The target is a mycothiol-dependent maleylpyruvate isomerase metal-binding domain-containing protein from an Acidimicrobiales bacterium; the sequence shown may be a single domain of it. Its site combines a largely hydrophobic helical surface with an adjoining loop. The binder is a 113-residue nanobody.

Target sequence: MAEGTTDDRAATAIAAYGEMRAALIADLAATDDDVAAATIVPACPDWTVTGTVAHLAGVCIDIVEGNLDGVGTAPWADGHVARHAPLGLAALLERWAETAPVIDSLGAAIPAAPAMQLCFDGTTHAHDVRGALDLPGDRDGAGVLVGLDFLALGLDRLVRTRDLPPLALDSPTWHHRTGESTDGGARVEASTFELFRGFGGRRSLDQLRALTWTGDPEPYLGFFDGSPLTPPTEAIEE

Starting nanobody: EVQLVESGGGVVQPGGSLRLSCVASRITYKLNFVAWYRQTPGNQRDWLATILLNGVTSYADSVKGRFTVSRDNAKNTVYLQMNSLRPEDTALYYCRDILNQYWGQGTLVTVSS

Co-folded model of the target and the binder:
Amino acid sequence: MAEGTTDDRAATAIAAYGEMRAALIADLAATDDDVAAATIVPACPDWTVTGTVAHLAGVCIDIVEGNLDGVGTAPWADGHVARHAPLGLAALLERWAETAPVIDSLGAAIPAAPAMQLCFDGTTHAHDVRGALDLPGDRDGAGVLVGLDFLALGLDRLVRTRDLPPLALDSPTWHHRTGESTDGGARVEASTFELFRGFGGRRSLDQLRALTWTGDPEPYLGFFDGSPLTPPTEAIEE
Amino acid sequence: EVQLVESGGGVVQPGGSLRLSCVASRITYKLNFVAWYRQTPGNQRDWLATILLNGVTSYADSVKGRFTVSRDNAKNTVYLQMNSLRPEDTALYYCRDILNQYWGQGTLVTVSS
């Protein structure tokens, strides 16, 4: 309904990131540092809860400090864990919160796609942590919607570059149509959260196939080919 | 291609002050997300402070209370005011536009008796 410009999308993404950060920090306030350090995140099994929060804080610290070489790569993300996880959860939450004045101001300073990517990454890992600790919440927040808008950019690219028929994605609160508006492709329906987690690489391919599809899902599962978004081999229940 | 140009370095006694300036080599390039760093020989550059176009700032703990980053948007210039200088502040000082990854050649600050 409302039409934003490309510039508006950056501001929206940054605001959504801030809401996600505030919600996660509040919900983790009572989590024991030792529990966080010992709890493996099923969606990122090489990382503990503390390691995942170290990545969340480290992204923002690197932005504030201009340490952007290798942004988005696995070595860069593993570097956050190595450098920051020894601080422990409570200290990491403080460090993450301290970046907020700079991060919150990025909406006027950076293009939409990087802003949406930041929000997608943060919101994805927030839900990885929430799943690992059995602390559900924030599933209908702005971060999930922005994260889906970011994933949609990738789905549009897939359909265009592989010359696929259009894909329609529908949930109660979010809708997207790739490519041309002409019919002849596929449609997937799920809750907003399940679309986000599924196309965000947090559901197995079998879980994705089991969503409500009209048409053949298989060409569109090529979305994950060569992607850092790697569906788990085992189902993730949240 | 844009380069950033630092100026204002020099020799100063401990306890003294200096103000560094950062400008872009092209007049059409608007400084946005600017940070200051310093480097001693054989070491990585250390981050000191960041300032955004809207004036929001952040500081490394080692310089909080002594250094102030500021900007004059009409002159498209970013400043680093350095007060209460110490011998360990002796370094080559750089500014950087973080989003476009442009560096300058640096300006030398020497703090000695």

Residues are numbered sequentially along each chain, not by an antibody scheme. All structures and outcomes here are model predictions, so experiments might show different effects on binding.

At the start, the binder's Phe33, Leu52 and Val56 cover a patch formed by target Ile63, Pro101, Val102, Ser105 and Leu106. Binder Trp47 rests on target Val64 and Glu65, and binder Ile98 meets the loop. The binder's Tyr37, Thr50 and Asn54 supply hydrogen bonds.

Problem: Binder Val56, in CDR2, sits against target Pro101 and Val102. What does p.Val56Phe do?

Solution: The modelled interface deteriorates sharply, and the starting design remains the current lead. The variant cannot be placed reliably on the target, perhaps because the ring needs more room than this helix leaves.

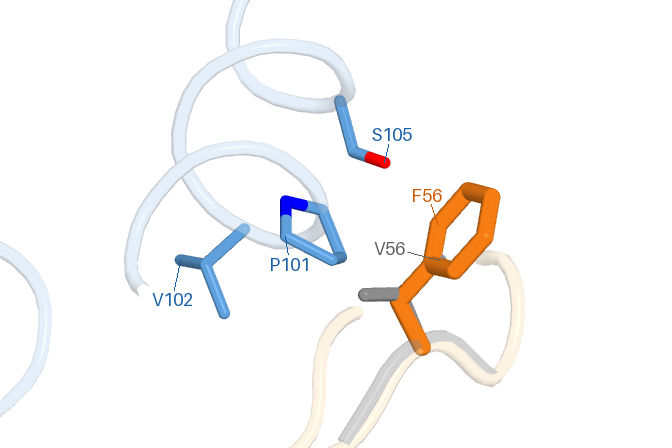
The p.Val56Phe variant laid onto the earlier design's pose, with the old side chain gray, the new one orange and target Pro101, Val102 and Ser105 blue. Only one of the repeated predictions is pictured each time, with dashes for its possible hydrogen bonds; the text counts only contacts that most of the models share.

Problem: In CDR3, binder Ile98 lies against target Gly66 and Leu68. How does p.Ile98Gly fare?

Solution: The modelled interface deteriorates greatly, so Ile98 stays. No dependable binding arrangement emerges. Glycine removes the side chain covering the target loop and may also loosen CDR3.

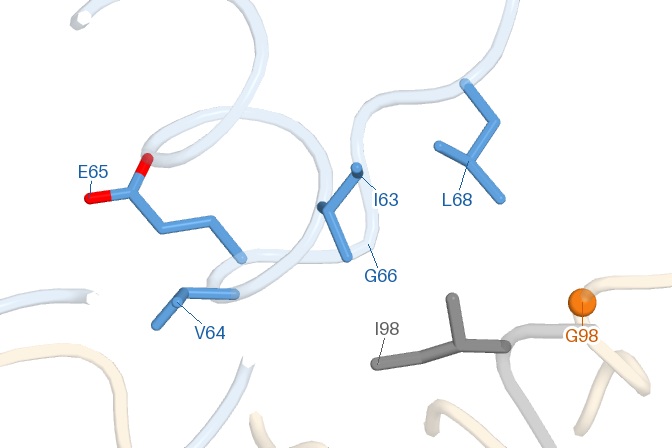
Replacement p.Ile98Gly with target Ile63, Val64, Glu65, Gly66 and Leu68.

Problem: Binder Leu52, in CDR2, contacts target Val102 and Ser105. What follows from p.Leu52Ile?

Solution: The modelled interface is essentially unchanged, and the current lead keeps leucine. Isoleucine meets the same residues, suggesting that either branching pattern fits.

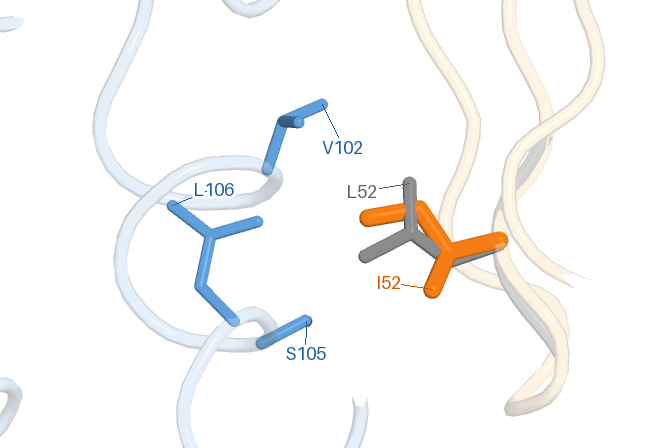
Replacement p.Leu52Ile beside target Val102, Ser105 and Leu106.

Problem: Binder Asn32, in CDR1, only grazes target Ala109. What happens with p.Asn32Ile?

Solution: The modelled interface improves greatly, and this variant becomes the current lead. Ile32 settles against Ala109, although binder Ile98 loses its packing with target Leu68. A compact hydrophobic side chain probably suits alanine's methyl group better than a polar amide does.

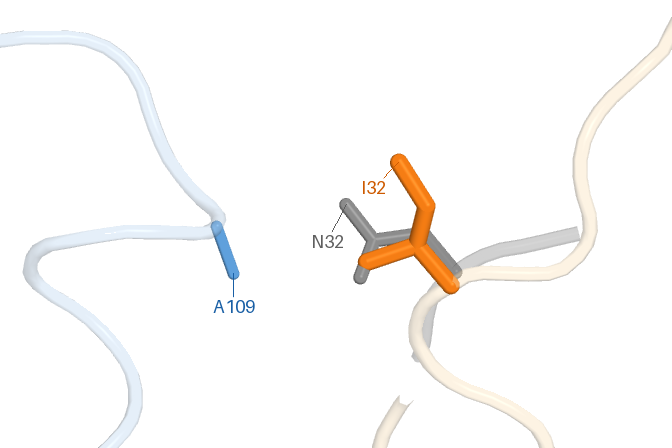
Replacement p.Asn32Ile next to target Ala109.

Problem: Binder Ser58, in CDR2, lightly brushes target Val64 and Val102. What is the effect of p.Ser58Ala?

Solution: The modelled interface improves, and Ala58 is carried forward. It brushes the same valines, so contacts do not explain the gain. Removing a hydroxyl near nonpolar groups may help.

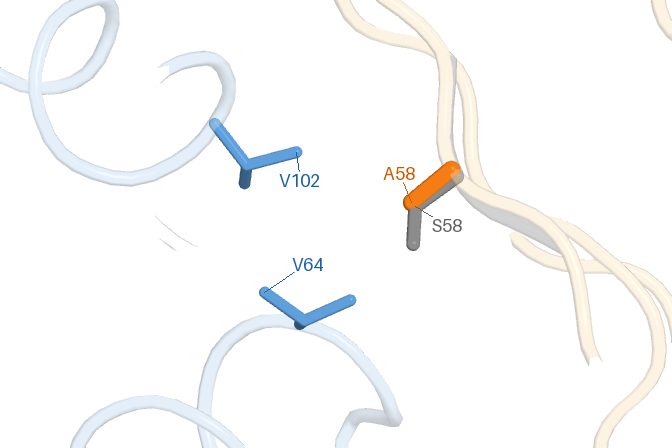
Replacement p.Ser58Ala with target Val64 and Val102.

Problem: Binder Thr50, in CDR2, hydrogen-bonds to the backbone of target Val64. How does p.Thr50Val compare?

Solution: A large deterioration of the modelled interface leaves Thr50 in place. Valine makes only faint contact with target Val64 and Val102. It resembles threonine in shape but lacks the hydroxyl, which points to the lost hydrogen bond as the cause.

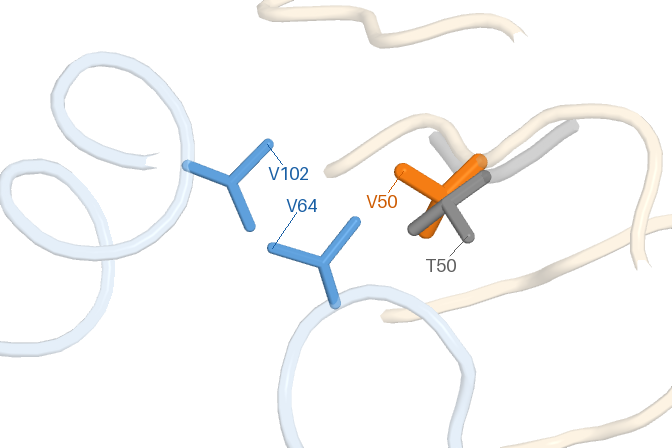
Replacement p.Thr50Val near target Val64 and Val102.

Problem: In the current lead, Ile32 of CDR1 touches target Ala109 only lightly. What comes of p.Ile32Met?

Solution: The modelled interface deteriorates severely, and isoleucine is retained. Methionine merely skims target Ala108 and Ala109. Hydrophobicity alone seems insufficient here; isoleucine's shorter, branched shape may matter too.

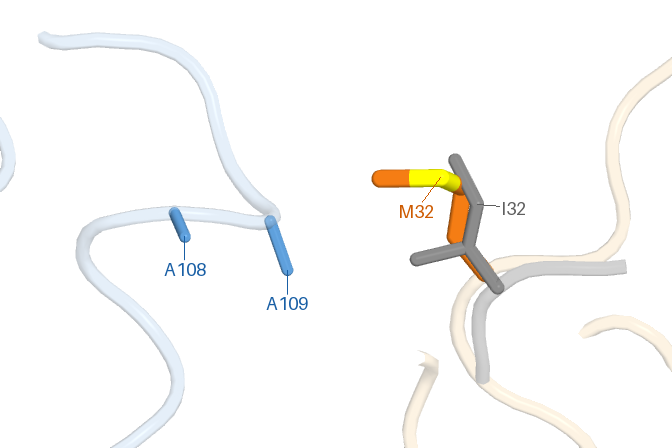
Replacement p.Ile32Met beside target Ala108 and Ala109.

Problem: Binder Thr50 still has its hydrogen bond to the target's Val64 backbone. What does p.Thr50Arg bring?

Solution: The modelled interface deteriorates heavily, and the variant is dropped. Its position on the target is uncertain. Long, charged arginine probably cannot fit where threonine does or reproduce its short-range bond.

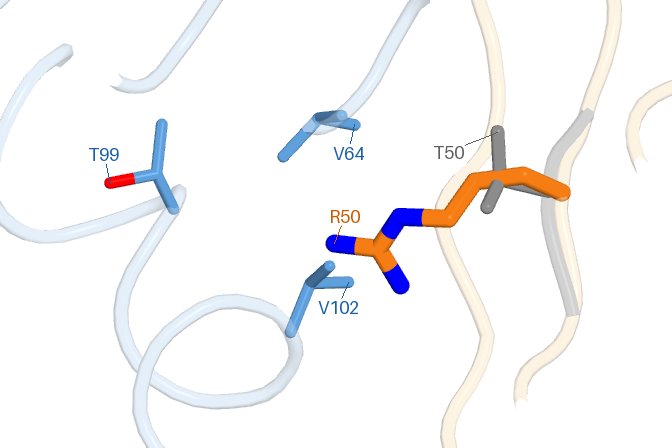
The p.Thr50Arg variant laid onto the earlier design's pose, with target Val64, Thr99 and Val102.

Problem: Binder Val56 rests on target Pro101 and Val102. How does p.Val56Phe behave now that the binder carries Ile32 and Ala58?

Solution: Again the modelled interface deteriorates sharply, and valine stays. With no trustworthy placement of the variant, crowding by the ring remains a plausible but unconfirmed reason.

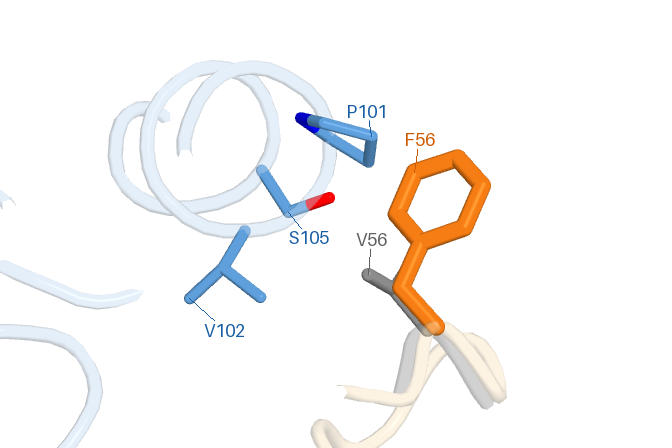
Replacement p.Val56Phe with target Pro101, Val102 and Ser105.

Problem: Binder Leu99, in CDR3, just reaches target Ala109 and Ile110. What results from p.Leu99Trp?

Solution: The modelled interface improves, so Trp99 joins the current lead. It lies against target Ile110, Pro111 and Pro114. The broad indole likely spans nonpolar surface that leucine cannot, and aromatic rings often pair well with prolines.

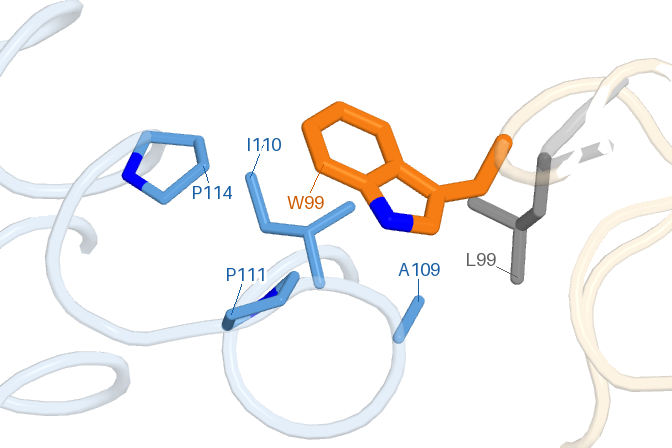
Replacement p.Leu99Trp with target Ala109, Ile110, Pro111 and Pro114.

Problem: Binder Phe33, in CDR1, nestles against target Ile63 and Leu106. What does p.Phe33Met change?

Solution: The modelled interface deteriorates greatly, and Phe33 is kept. Methionine reaches the same partners, and binder Leu52 gains packing with target Ser105, so the contacts leave the loss unexplained. A rigid, flat ring may fill this space better than a flexible chain.

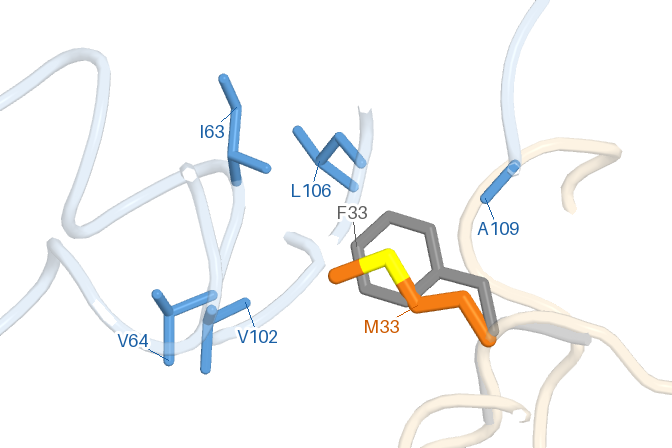
Replacement p.Phe33Met among target Ile63, Val64, Val102, Leu106 and Ala109.

Problem: Binder Gln101, in CDR3, has marginal contact with target Leu68 and Asp69. How does p.Gln101Phe turn out?

Solution: The modelled interface deteriorates, and glutamine stays. This happens even though the ring rests on Leu68 and binder Leu52 picks up target Ser105. A polar residue may better suit this edge near the charged Asp69.

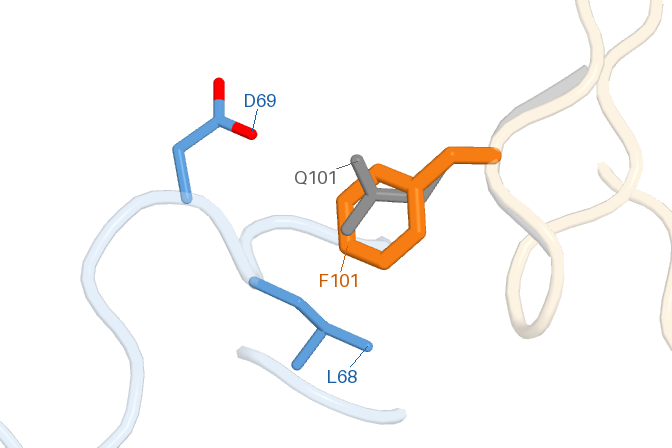
Replacement p.Gln101Phe beside target Leu68 and Asp69.

Problem: Binder Arg96, in CDR3, forms a hydrogen bond with the backbone of target Gly66. What follows from p.Arg96Phe?

Solution: With phenylalanine the modelled interface deteriorates, so the current lead stands. The ring lies against Gly66 but cannot donate the bond. Elsewhere, binder Phe33 and Leu52 gain packing with target Val102 and Ser105 respectively, and binder Tyr37 hydrogen-bonds to target Asn67. These additions apparently do not make up for losing arginine's bond or charge.

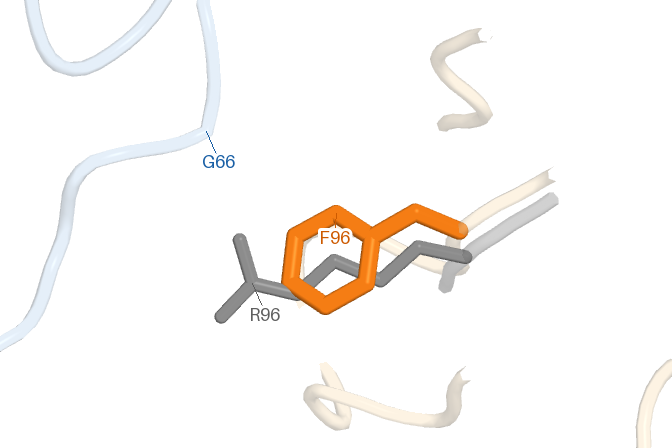
Replacement p.Arg96Phe next to target Gly66.

Problem: Binder Thr57, in CDR2, scarcely reaches target Val102. What is the effect of p.Thr57Gln?

Solution: The modelled interface holds about steady, and the replacement is not adopted. Glutamine is just as peripheral, though binder Leu52 gains contact with target Ser105. This side chain probably contributes little to the interface.

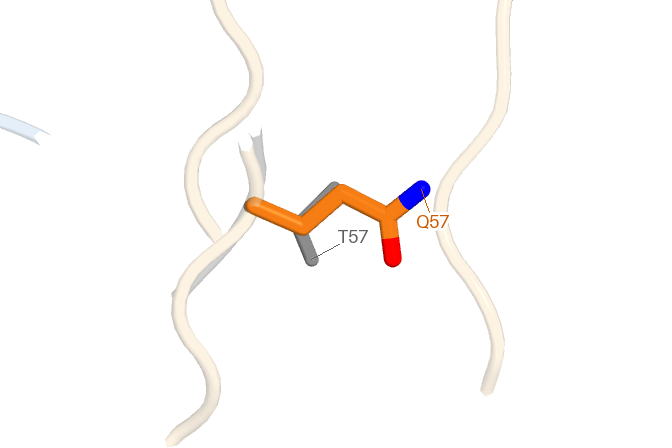
Replacement p.Thr57Gln, with no target residue near enough to be drawn.

Problem: In the current lead, Leu52 of CDR2 leans on target Val102. What happens with p.Leu52Met?

Solution: The modelled interface improves, making this variant the current lead. Methionine contacts target Val102, Ser105 and Leu106. Its longer, unbranched chain probably follows the helix further than either leucine or isoleucine can.

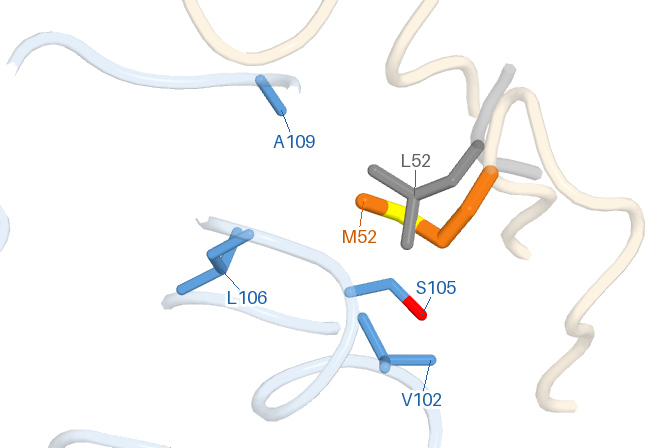
Replacement p.Leu52Met with target Val102, Ser105, Leu106 and Ala109.

The best design overall is p.Asn32Ile/p.Leu52Met/p.Ser58Ala/p.Leu99Trp. Its modelled interface is greatly improved over the starting one and is predicted with confidence.

Final nanobody: EVQLVESGGGVVQPGGSLRLSCVASRITYKLIFVAWYRQTPGNQRDWLATIMLNGVTAYADSVKGRFTVSRDNAKNTVYLQMNSLRPEDTALYYCRDIWNQYWGQGTLVTVSS

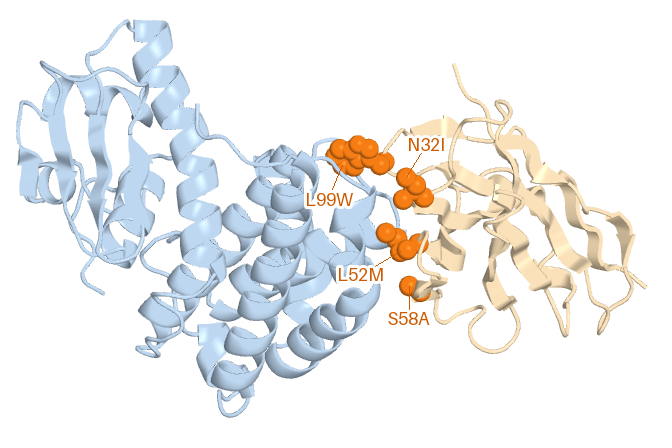
The whole final complex, with the target pale blue, the binder pale orange and side chains that differ from the start as orange spheres.

Against this target, the predictions favor hydrophobic side chains of the right shape along the helices. On the binder, that means branched Ile32 at target Ala109, aromatic Phe33 over target Ile63, Leu106 and Ala109, flexible Met52 along target Val102, Ser105 and Leu106, and compact Val56 at target Pro101 and Val102. Binder Trp99 extends the interface over target Ile110, Pro111 and Pro114, and alanine is preferred to serine at binder position 58.

Toward the target's Gly66 loop, the predictions favor keeping backbone hydrogen bonds, from binder Thr50 to target Val64 and from binder Arg96 to target Gly66, with binder Ile98 packed alongside. The binder's Tyr37 bond to the target Glu65 backbone, its Asn54 bond to target Ser105 and its Trp47 packing also persist, though no variant tests them.

The changes to avoid in the binder are a bulky ring at 56, valine or arginine at 50, methionine at 32 or 33, glycine at 98, and phenylalanine at 96 or 101. Added contact alone does not ensure better predicted binding: the favored side chains appear to fit the local surface while leaving the hydrogen bonds intact.